Researcher: How does a nanobody grip a site where exposed leucines lie among charged side chains? It has to cover the greasy surface without leaving buried charges unpaired. The target is an HTH cro/C1-type domain-containing protein from Rhodospirillales.

Target sequence: MTEAEIETAIASDPDASPLTETEGMALRLQAVRKRLGLSQPEFAERFHIPVGTLRDWEQARRRIDAAAWAYIQVIDNEPEAVLRALQAA

Starting nanobody: QVQLVESGGGLVQAGGSLRLSCAVSGRISSTDNYGWFRQAPGKEREFVATINWSDDTTLYADSVKGRFTISRDTAKNMVFLQMNSLKIEDTALYYCAVIVVVKGRGYLGLPFRNYWGQGTQVTVSS

The predicted pose of the binder on its target:
């Protein structure tokens, strides 16, 4: 990984926001869901995430692990492709 | 842009209650969270609570859970913080804020952009 790629990854959280890591990720997940206009149960159902897990993440009760966060970013960037892929399975 | 004006701060005895208000004007987005942060003398600003403008989804810092309640009135463009069971360590300058999660690049991909009011002082005495 180049230094620029590392700084780009870090820059996604450079705002001196006084949130813990878990609080920040909770608000980011909420933003992804809200951009799609979905409630927690709707988002959980469509993207095959247990609704209890989604609620814990959005309430900062549980950390979002790296694999889960990667999936959430793919949802945010390509929601229709994800839905097509999940339906094809 | 967005403007945030806090009110309702004051002096209160430990164990007491206080309600803060924040008048929101200018640009309002339904995907944004509105909330409260606080800064005690000699300390860094810390998160207190947020509420989503459109559906009132909330998030609280562990230090205030069960004691503070955030709410909003979208008809009046107001955000409120009801503070109960106040402790001396709740003494701080309380800022109303907009927390904007923008779409970006990089590992996290979703940087924050925050906007602040001027703050209202809360002083809890023993």
């Amino acid at each position: 990984m180049t230094e620029a790629e590392i700084e780009t990854a870090i820059a996604s959280d450079p705002d001196a926001s006084p949130l813990t890591e878990t609080e920040g990720m909770a608000l980011r997940l909420q933003a992804v869901r809200k951009r799609l206009g979905l409630s927690q149960p709707e988002f959980a159902e469509r993207f095959h995430i247990p609704v209890g897990t989604l609620r814990d993440w959005e309430q900062a009760r549980r950390r979002i692990d790296a694999a889960a966060w990667a999936y959430i970013q793919v949802i945010d960037n390509e929601p229709e492709a994800v839905l097509r892929a999940l339906q094809a399975a | 842009q967005v403007q945030l004006v806090e009110s309702g701060g004051g002096l209160v005895q430990a164990g007491g209650s206080l309600r803060l208000s924040c008048a929101v004007s200018g640009r309002i987005s339904s995907t944004d969270n509105y909330g409260w942060f606080r800064q005690a003398p000699g300390k860094e600003r810390e998160f207190v609570a947020t509420i989503n403008w459109s559906d009132d989804t909330t998030l609280y810092a562990d230090s205030v859970k069960g004691r503070f309640t955030i709410s909003r009135d979208t008809a009046k463009n107001m955000v409120f913080l009801q503070m109960n069971s106040l402790k001396i360590e709740d003494t701080a300058l309380y800022y109303c804020a907009v927390i904007v999660v923008v779409k970006g690049r990089g590992y996290l991909g979703l940087p924050f952009r925050n906007y602040w009011g001027q703050g209202t002082q809360v002083t809890v005495s023993s």

Modeller: All structures and binding outcomes here are computed rather than measured. Numbering is sequential along each chain, with no antibody scheme, and residues are the binder's unless assigned to the target.

Initially, framework residues Phe37, Arg45, Phe47 and Trp116 surround the target's loop at Pro18. CDR2 reaches target Lys34 and Gln59, while CDR3 lies across the helix bearing target Leu27 and Arg28.

Researcher: What does Asn33Tyr/Asp55Ser do? Asn33 in CDR1 grazes target Leu27 and Gln30, and Asp55 in CDR2 forms a salt bridge with target Lys34.

Modeller: Predicted affinity falls sharply. Tyr33 rests on target Leu27 and hydrogen-bonds to target Gln30 and the Ala31 backbone, but the pose shifts. Ser55 touches the lysine without pairing its charge. Either the added bulk or the lost bridge could be responsible.

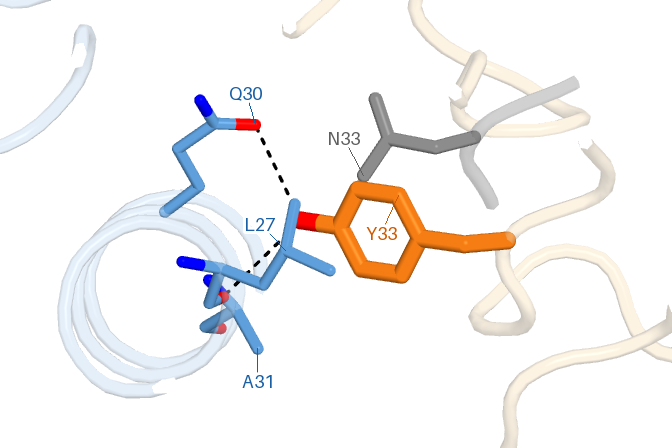
Asn33Tyr beside target Leu27, Gln30 and Ala31, with the old side chain gray, the new one orange and target residues blue. Each close-up shows one of several predicted models, with close polar atoms joined by dashes; the text goes by what most predictions agree on, which may be fewer bonds.

Researcher: And Ser54Asp/Val102Leu? Ser54 in CDR2 only brushes target Lys34, as Val102 in CDR3 does target Arg35.

Modeller: Predicted affinity rises, making this the working design. Asp54 adds a salt bridge to target Lys34, while Leu102 stays peripheral. Charge pairing is a plausible reason, though the changes are not separated.

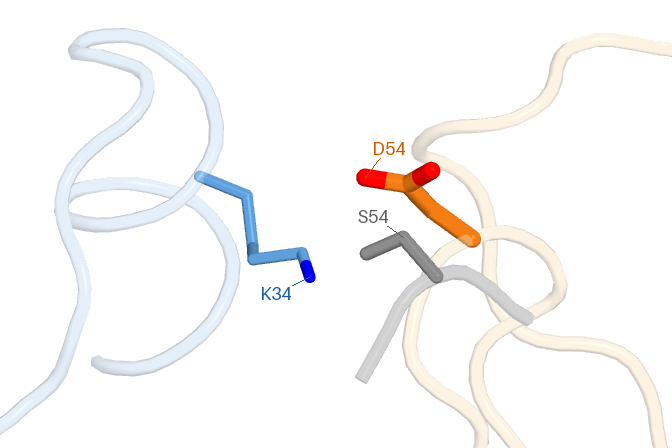
Ser54Asp beside target Lys34.

Researcher: In CDR3, Lys103 bridges to target Asp76 and lies against the similarly charged target Arg35, while Arg105 has no lasting partner. What about Lys103Arg/Arg105Pro?

Modeller: Predicted affinity decreases. Arg103 keeps the bridge and Pro105 stays free, so contacts don't explain it. Proline may constrain the loop unfavorably.

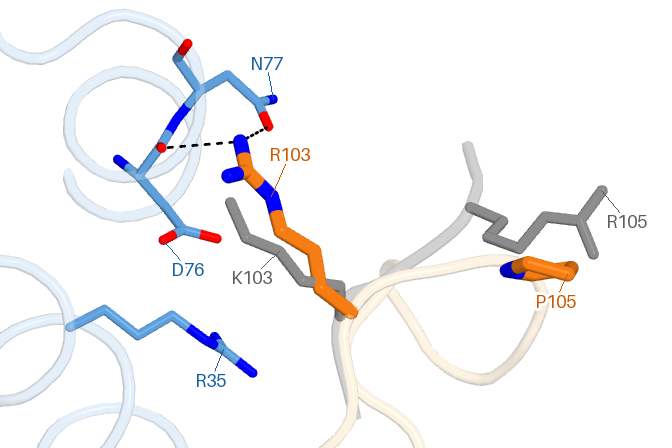
Lys103Arg/Arg105Pro near target Arg35, Asp76 and Asn77, with the old binder overlaid on the new pose.

Researcher: What of Leu110Glu/Phe112Val, further along CDR3? Leu110 sits against target Arg28 and Trp69, and Phe112 contacts target Ser17, Leu19, Gly24, Leu27 and Arg28.

Modeller: Predicted affinity falls. Neither replacement holds a contact, and Phe47 loses its backbone hydrogen bond to target Pro18. A carboxylate and a short valine probably cover this largely nonpolar surface poorly.

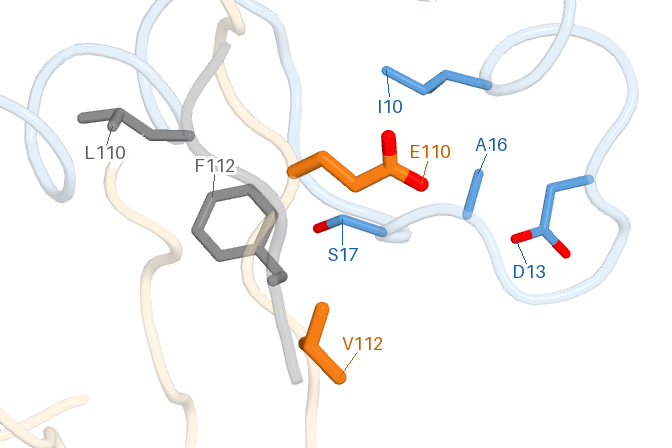
Leu110Glu/Phe112Val with target Ile10, Asp13, Ala16 and Ser17, the old binder overlaid on the new pose.

Researcher: How does Ile99Asn/Lys103Pro/Arg105Gly/Asn114Phe fare? Besides Lys103's bridge, these CDR3 changes involve Ile99, which rests on target Leu27, and Asn114, which hydrogen-bonds to target Ser17.

Modeller: There is a large fall in predicted affinity, and no reliable pose emerges. Lost packing, lost polar bonds and altered loop flexibility could all contribute.

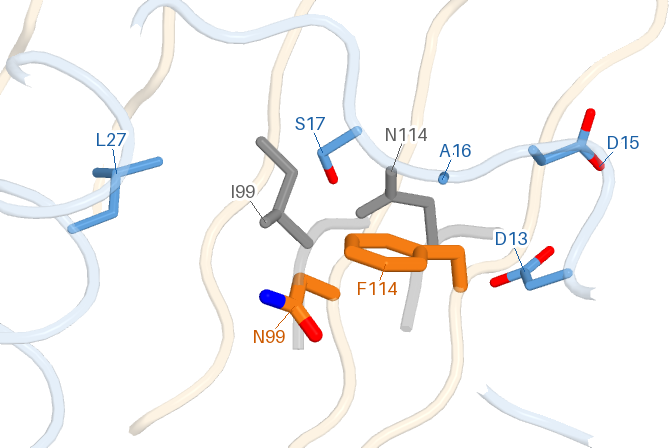
Asn114Phe and Ile99Asn overlaid on the earlier pose, near target Asp15, Ser17 and Leu27.

Researcher: And Leu59Pro/Leu108Arg? Leu59 in CDR2 nestles against target Glu23, Leu27 and Gln59, while Leu108 in CDR3 now has no regular contact.

Modeller: Predicted affinity decreases steeply, leaving the binder's placement uncertain. Proline may sacrifice leucine's packing and distort the backbone, but the arginine cannot be cleared.

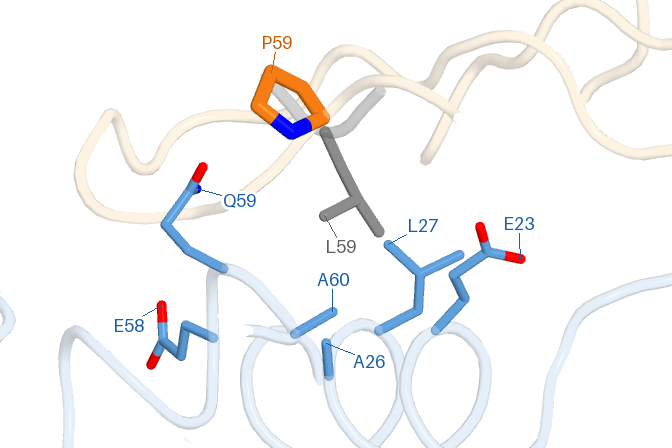
Leu59Pro overlaid on the earlier pose, near target Glu23, Leu27 and Gln59.

Researcher: What about Lys103Arg/Arg105Lys/Phe112Gly/Asn114His? It keeps both positive charges and replaces two residues touching target Ser17.

Modeller: Predicted affinity falls a long way. Arg103 still bridges to target Asp76, but Gly112 and His114 disengage, the pose moves, and Arg45 and Phe47 lose contacts with target Pro18. Both designs lacking Phe112 lose these framework contacts, suggesting that its ring helps seat the binder.

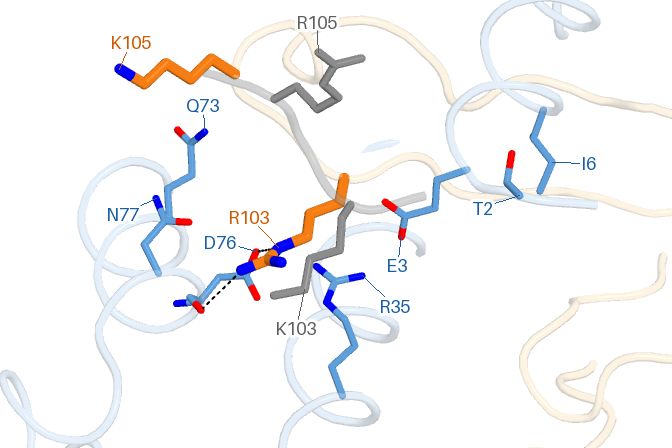
Lys103Arg and Arg105Lys near target Glu3, Arg35 and Asp76.

Researcher: Consider Asp55Ser/Arg105Asn/Tyr107Lys/Leu108His. Asp55 pairs with target Lys34, and the three CDR3 residues have no stable partners.

Modeller: Predicted affinity is about unchanged, so the working design stays. Ser55 loses the bridge, but Asn105 touches target Ile6, Lys107 pairs with target Glu3, and His108 hydrogen-bonds to target Glu7. These gains may offset the loss, or Asp54 may suffice.

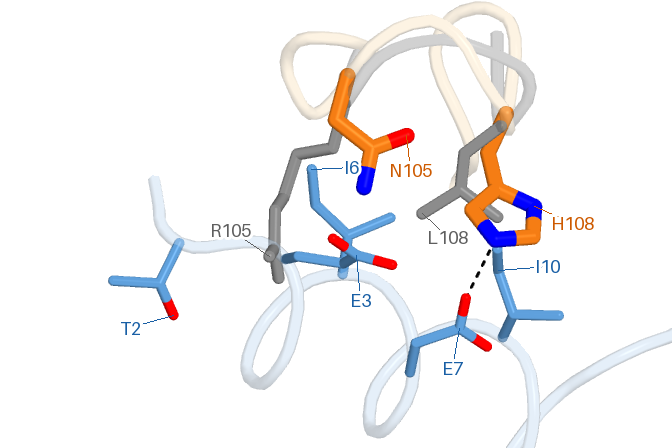
Leu108His and Arg105Asn near target Ile6, Glu7 and Ile10.

Researcher: What follows from Lys103Trp/Gly104Ser/Arg105His/Leu110Val? Only Lys103 and Leu110 make consistent contacts, around target Asp76 and Arg28 respectively.

Modeller: A steep decrease in predicted affinity follows, without a dependable pose. Valine may be too short for leucine's place, or tryptophan and serine may disturb the loop.

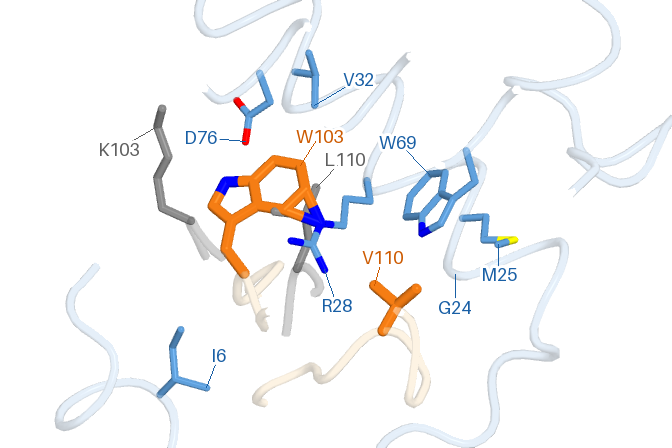
Lys103Trp and Leu110Val with target Arg28, Trp69 and Asp76.

Researcher: And Arg105His/Tyr107Lys, where neither old residue holds the target?

Modeller: Predicted affinity stays about level, and the changes are not kept. His105 meets target Ile6, apparently to little benefit, and Lys107 finds no lasting partner.

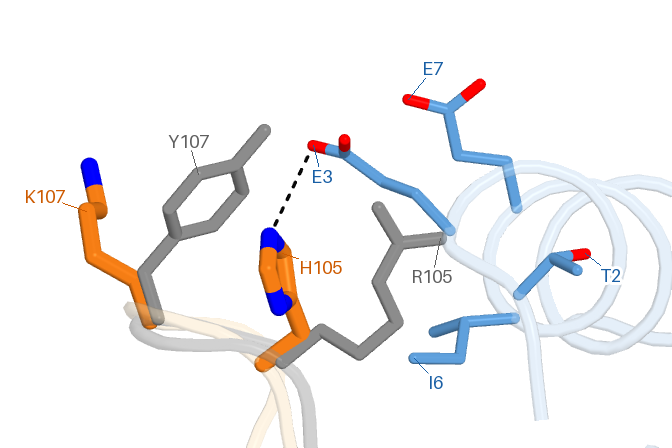
Arg105His/Tyr107Lys near target Glu3, Ile6 and Glu7.

Researcher: Asp54 pairs with target Lys34, and Asn114 bonds to target Ser17. What does Asp54Gln/Asn114Arg do?

Modeller: Predicted affinity falls heavily. Gln54 lets go of the lysine, Arg114 lies against target Asp15 instead, and Phe47 loses its bond to target Pro18. The design seems to suffer at both the helix and the loop.

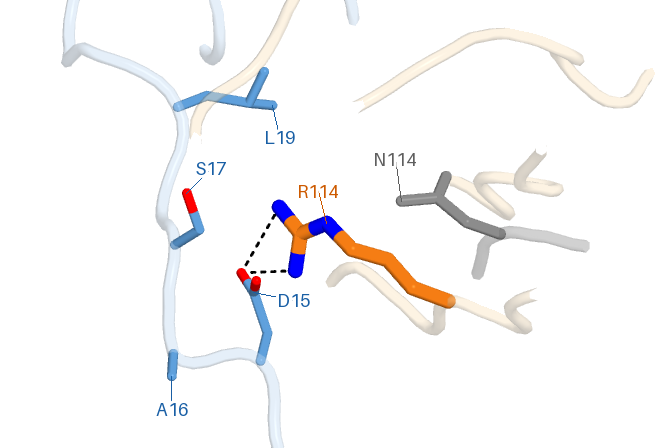
Asn114Arg near target Asp15, Ser17 and Leu19.

Researcher: How about Asn52Gln/Leu59Arg/Arg105Phe/Leu110Trp? Asn52 in CDR2 skims target Lys34, Arg105 is free, and the leucines cover target Leu27 and Arg28.

Modeller: Predicted affinity decreases greatly, and the pose is unresolved. The leucine sites may tolerate charge or extra bulk poorly, although no change is isolated.

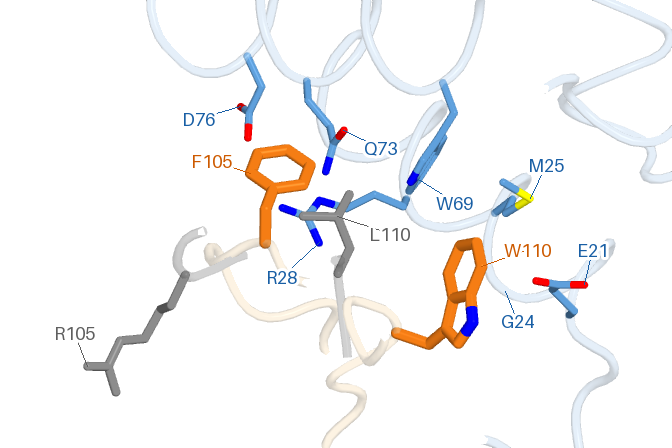
Leu110Trp and Arg105Phe with target Arg28, Trp69 and Gln73.

Researcher: And Asp55Asn/Asn114Phe, at the contacts with target Lys34 and Ser17?

Modeller: The fall in predicted affinity is large, with no trustworthy pose. Asparagine lacks aspartate's charge and phenylalanine lacks a hydrogen-bonding side chain, so either could matter.

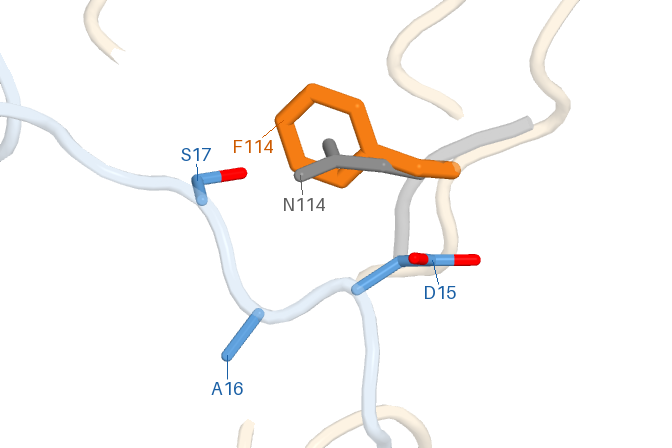
Asn114Phe overlaid on the earlier pose, near target Asp15, Ala16 and Ser17.

Researcher: What about Tyr34Val/Lys103Arg/Tyr107Pro/Leu108Asn? Tyr34 is in CDR1, and of these residues only Lys103 steadily engages the target, at its Arg35 and Asp76.

Modeller: Predicted affinity increases, and this becomes the working design. Arg103 stays against target Arg35 but loses the salt bridge. Pro107 and Asn108 graze target Trp69, and Val34 has no partner, though neighboring Asn33 gains a hydrogen bond to target Gln30. The loops may settle better, but the contacts single out no cause.

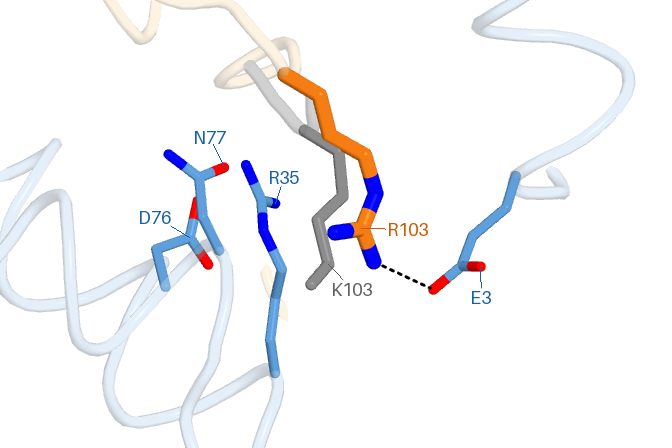
Lys103Arg near target Glu3, Arg35, Asp76 and Asn77.

Researcher: From there, what does Pro107Gln/Asn108Leu do to those light contacts?

Modeller: Predicted affinity hardly moves, so the working design stands. Gln107 is disengaged and Leu108 brushes target Trp69 and Gln73, suggesting that these positions contribute little directly.

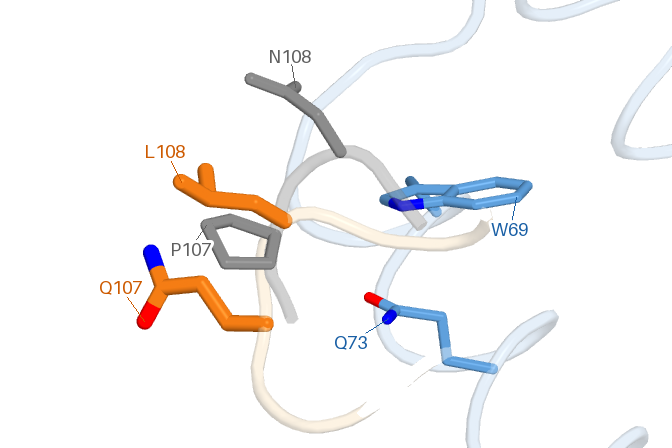
Pro107Gln/Asn108Leu beside target Trp69 and Gln73.

Researcher: And Asp55Leu/Pro111Thr? Asp55 still bridges to target Lys34, while Pro111 in CDR3 has no persistent contact.

Modeller: Predicted affinity falls sharply, and no convincing pose remains. Leucine cannot pair with the lysine, and removing proline may loosen the backbone between Leu110 and Phe112.

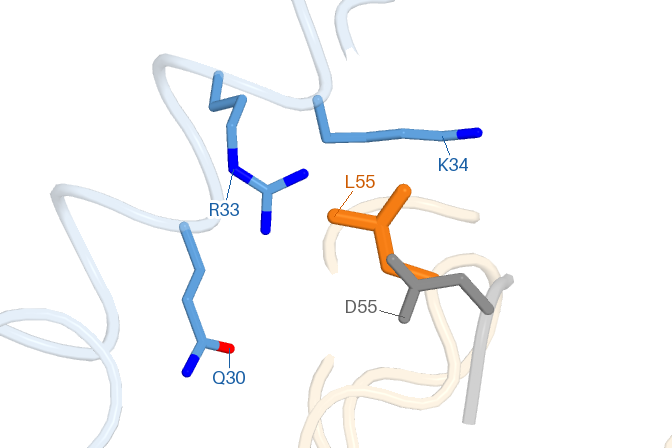
Asp55Leu near target Gln30, Arg33 and Lys34.

Researcher: Which design comes out best overall?

Modeller: The one carrying Tyr34Val/Ser54Asp/Val102Leu/Lys103Arg/Tyr107Pro/Leu108Asn. Its predicted affinity is far above the starting design's, and its interface is modelled with confidence.

Final sequence: QVQLVESGGGLVQAGGSLRLSCAVSGRISSTDNVGWFRQAPGKEREFVATINWDDDTTLYADSVKGRFTISRDTAKNMVFLQMNSLKIEDTALYYCAVIVVLRGRGPNGLPFRNYWGQGTQVTVSS

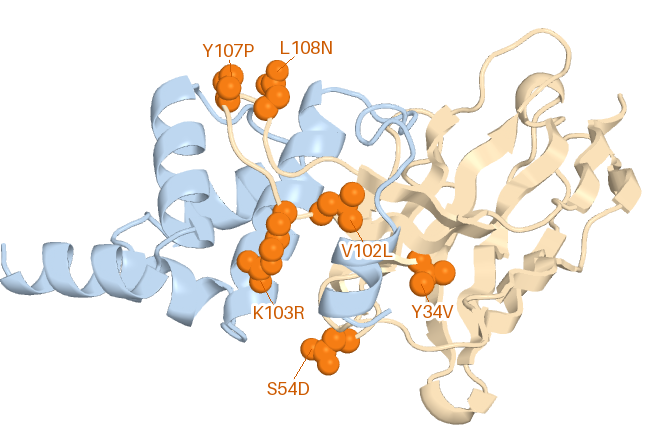
The final complex, with the target pale blue, the binder pale orange and side chains differing from the start as orange spheres.

Researcher: So what does this target want from a binder?

Modeller: The predictions favor a hydrophobic center: Leu59 and Ile99 on target Leu27, Leu110 on target Arg28 and Trp69, and aromatic Phe112 spanning the target's loop and helix, with the framework around target Pro18. At the edges, they favor aspartates at 54 and 55 facing target Lys34, and small polar Asn114 beside target Ser17.

Positions 105, 107 and 108 accept several side chains, and the bridge to target Asp76 appears dispensable. The predictions argue against shrinking Phe112, replacing Leu59 or Leu110, enlarging Asn114, or removing negative charge near target Lys34, although one design tolerates Ser55 beside Asp54. Because the changes come in groups, these preferences remain inferences.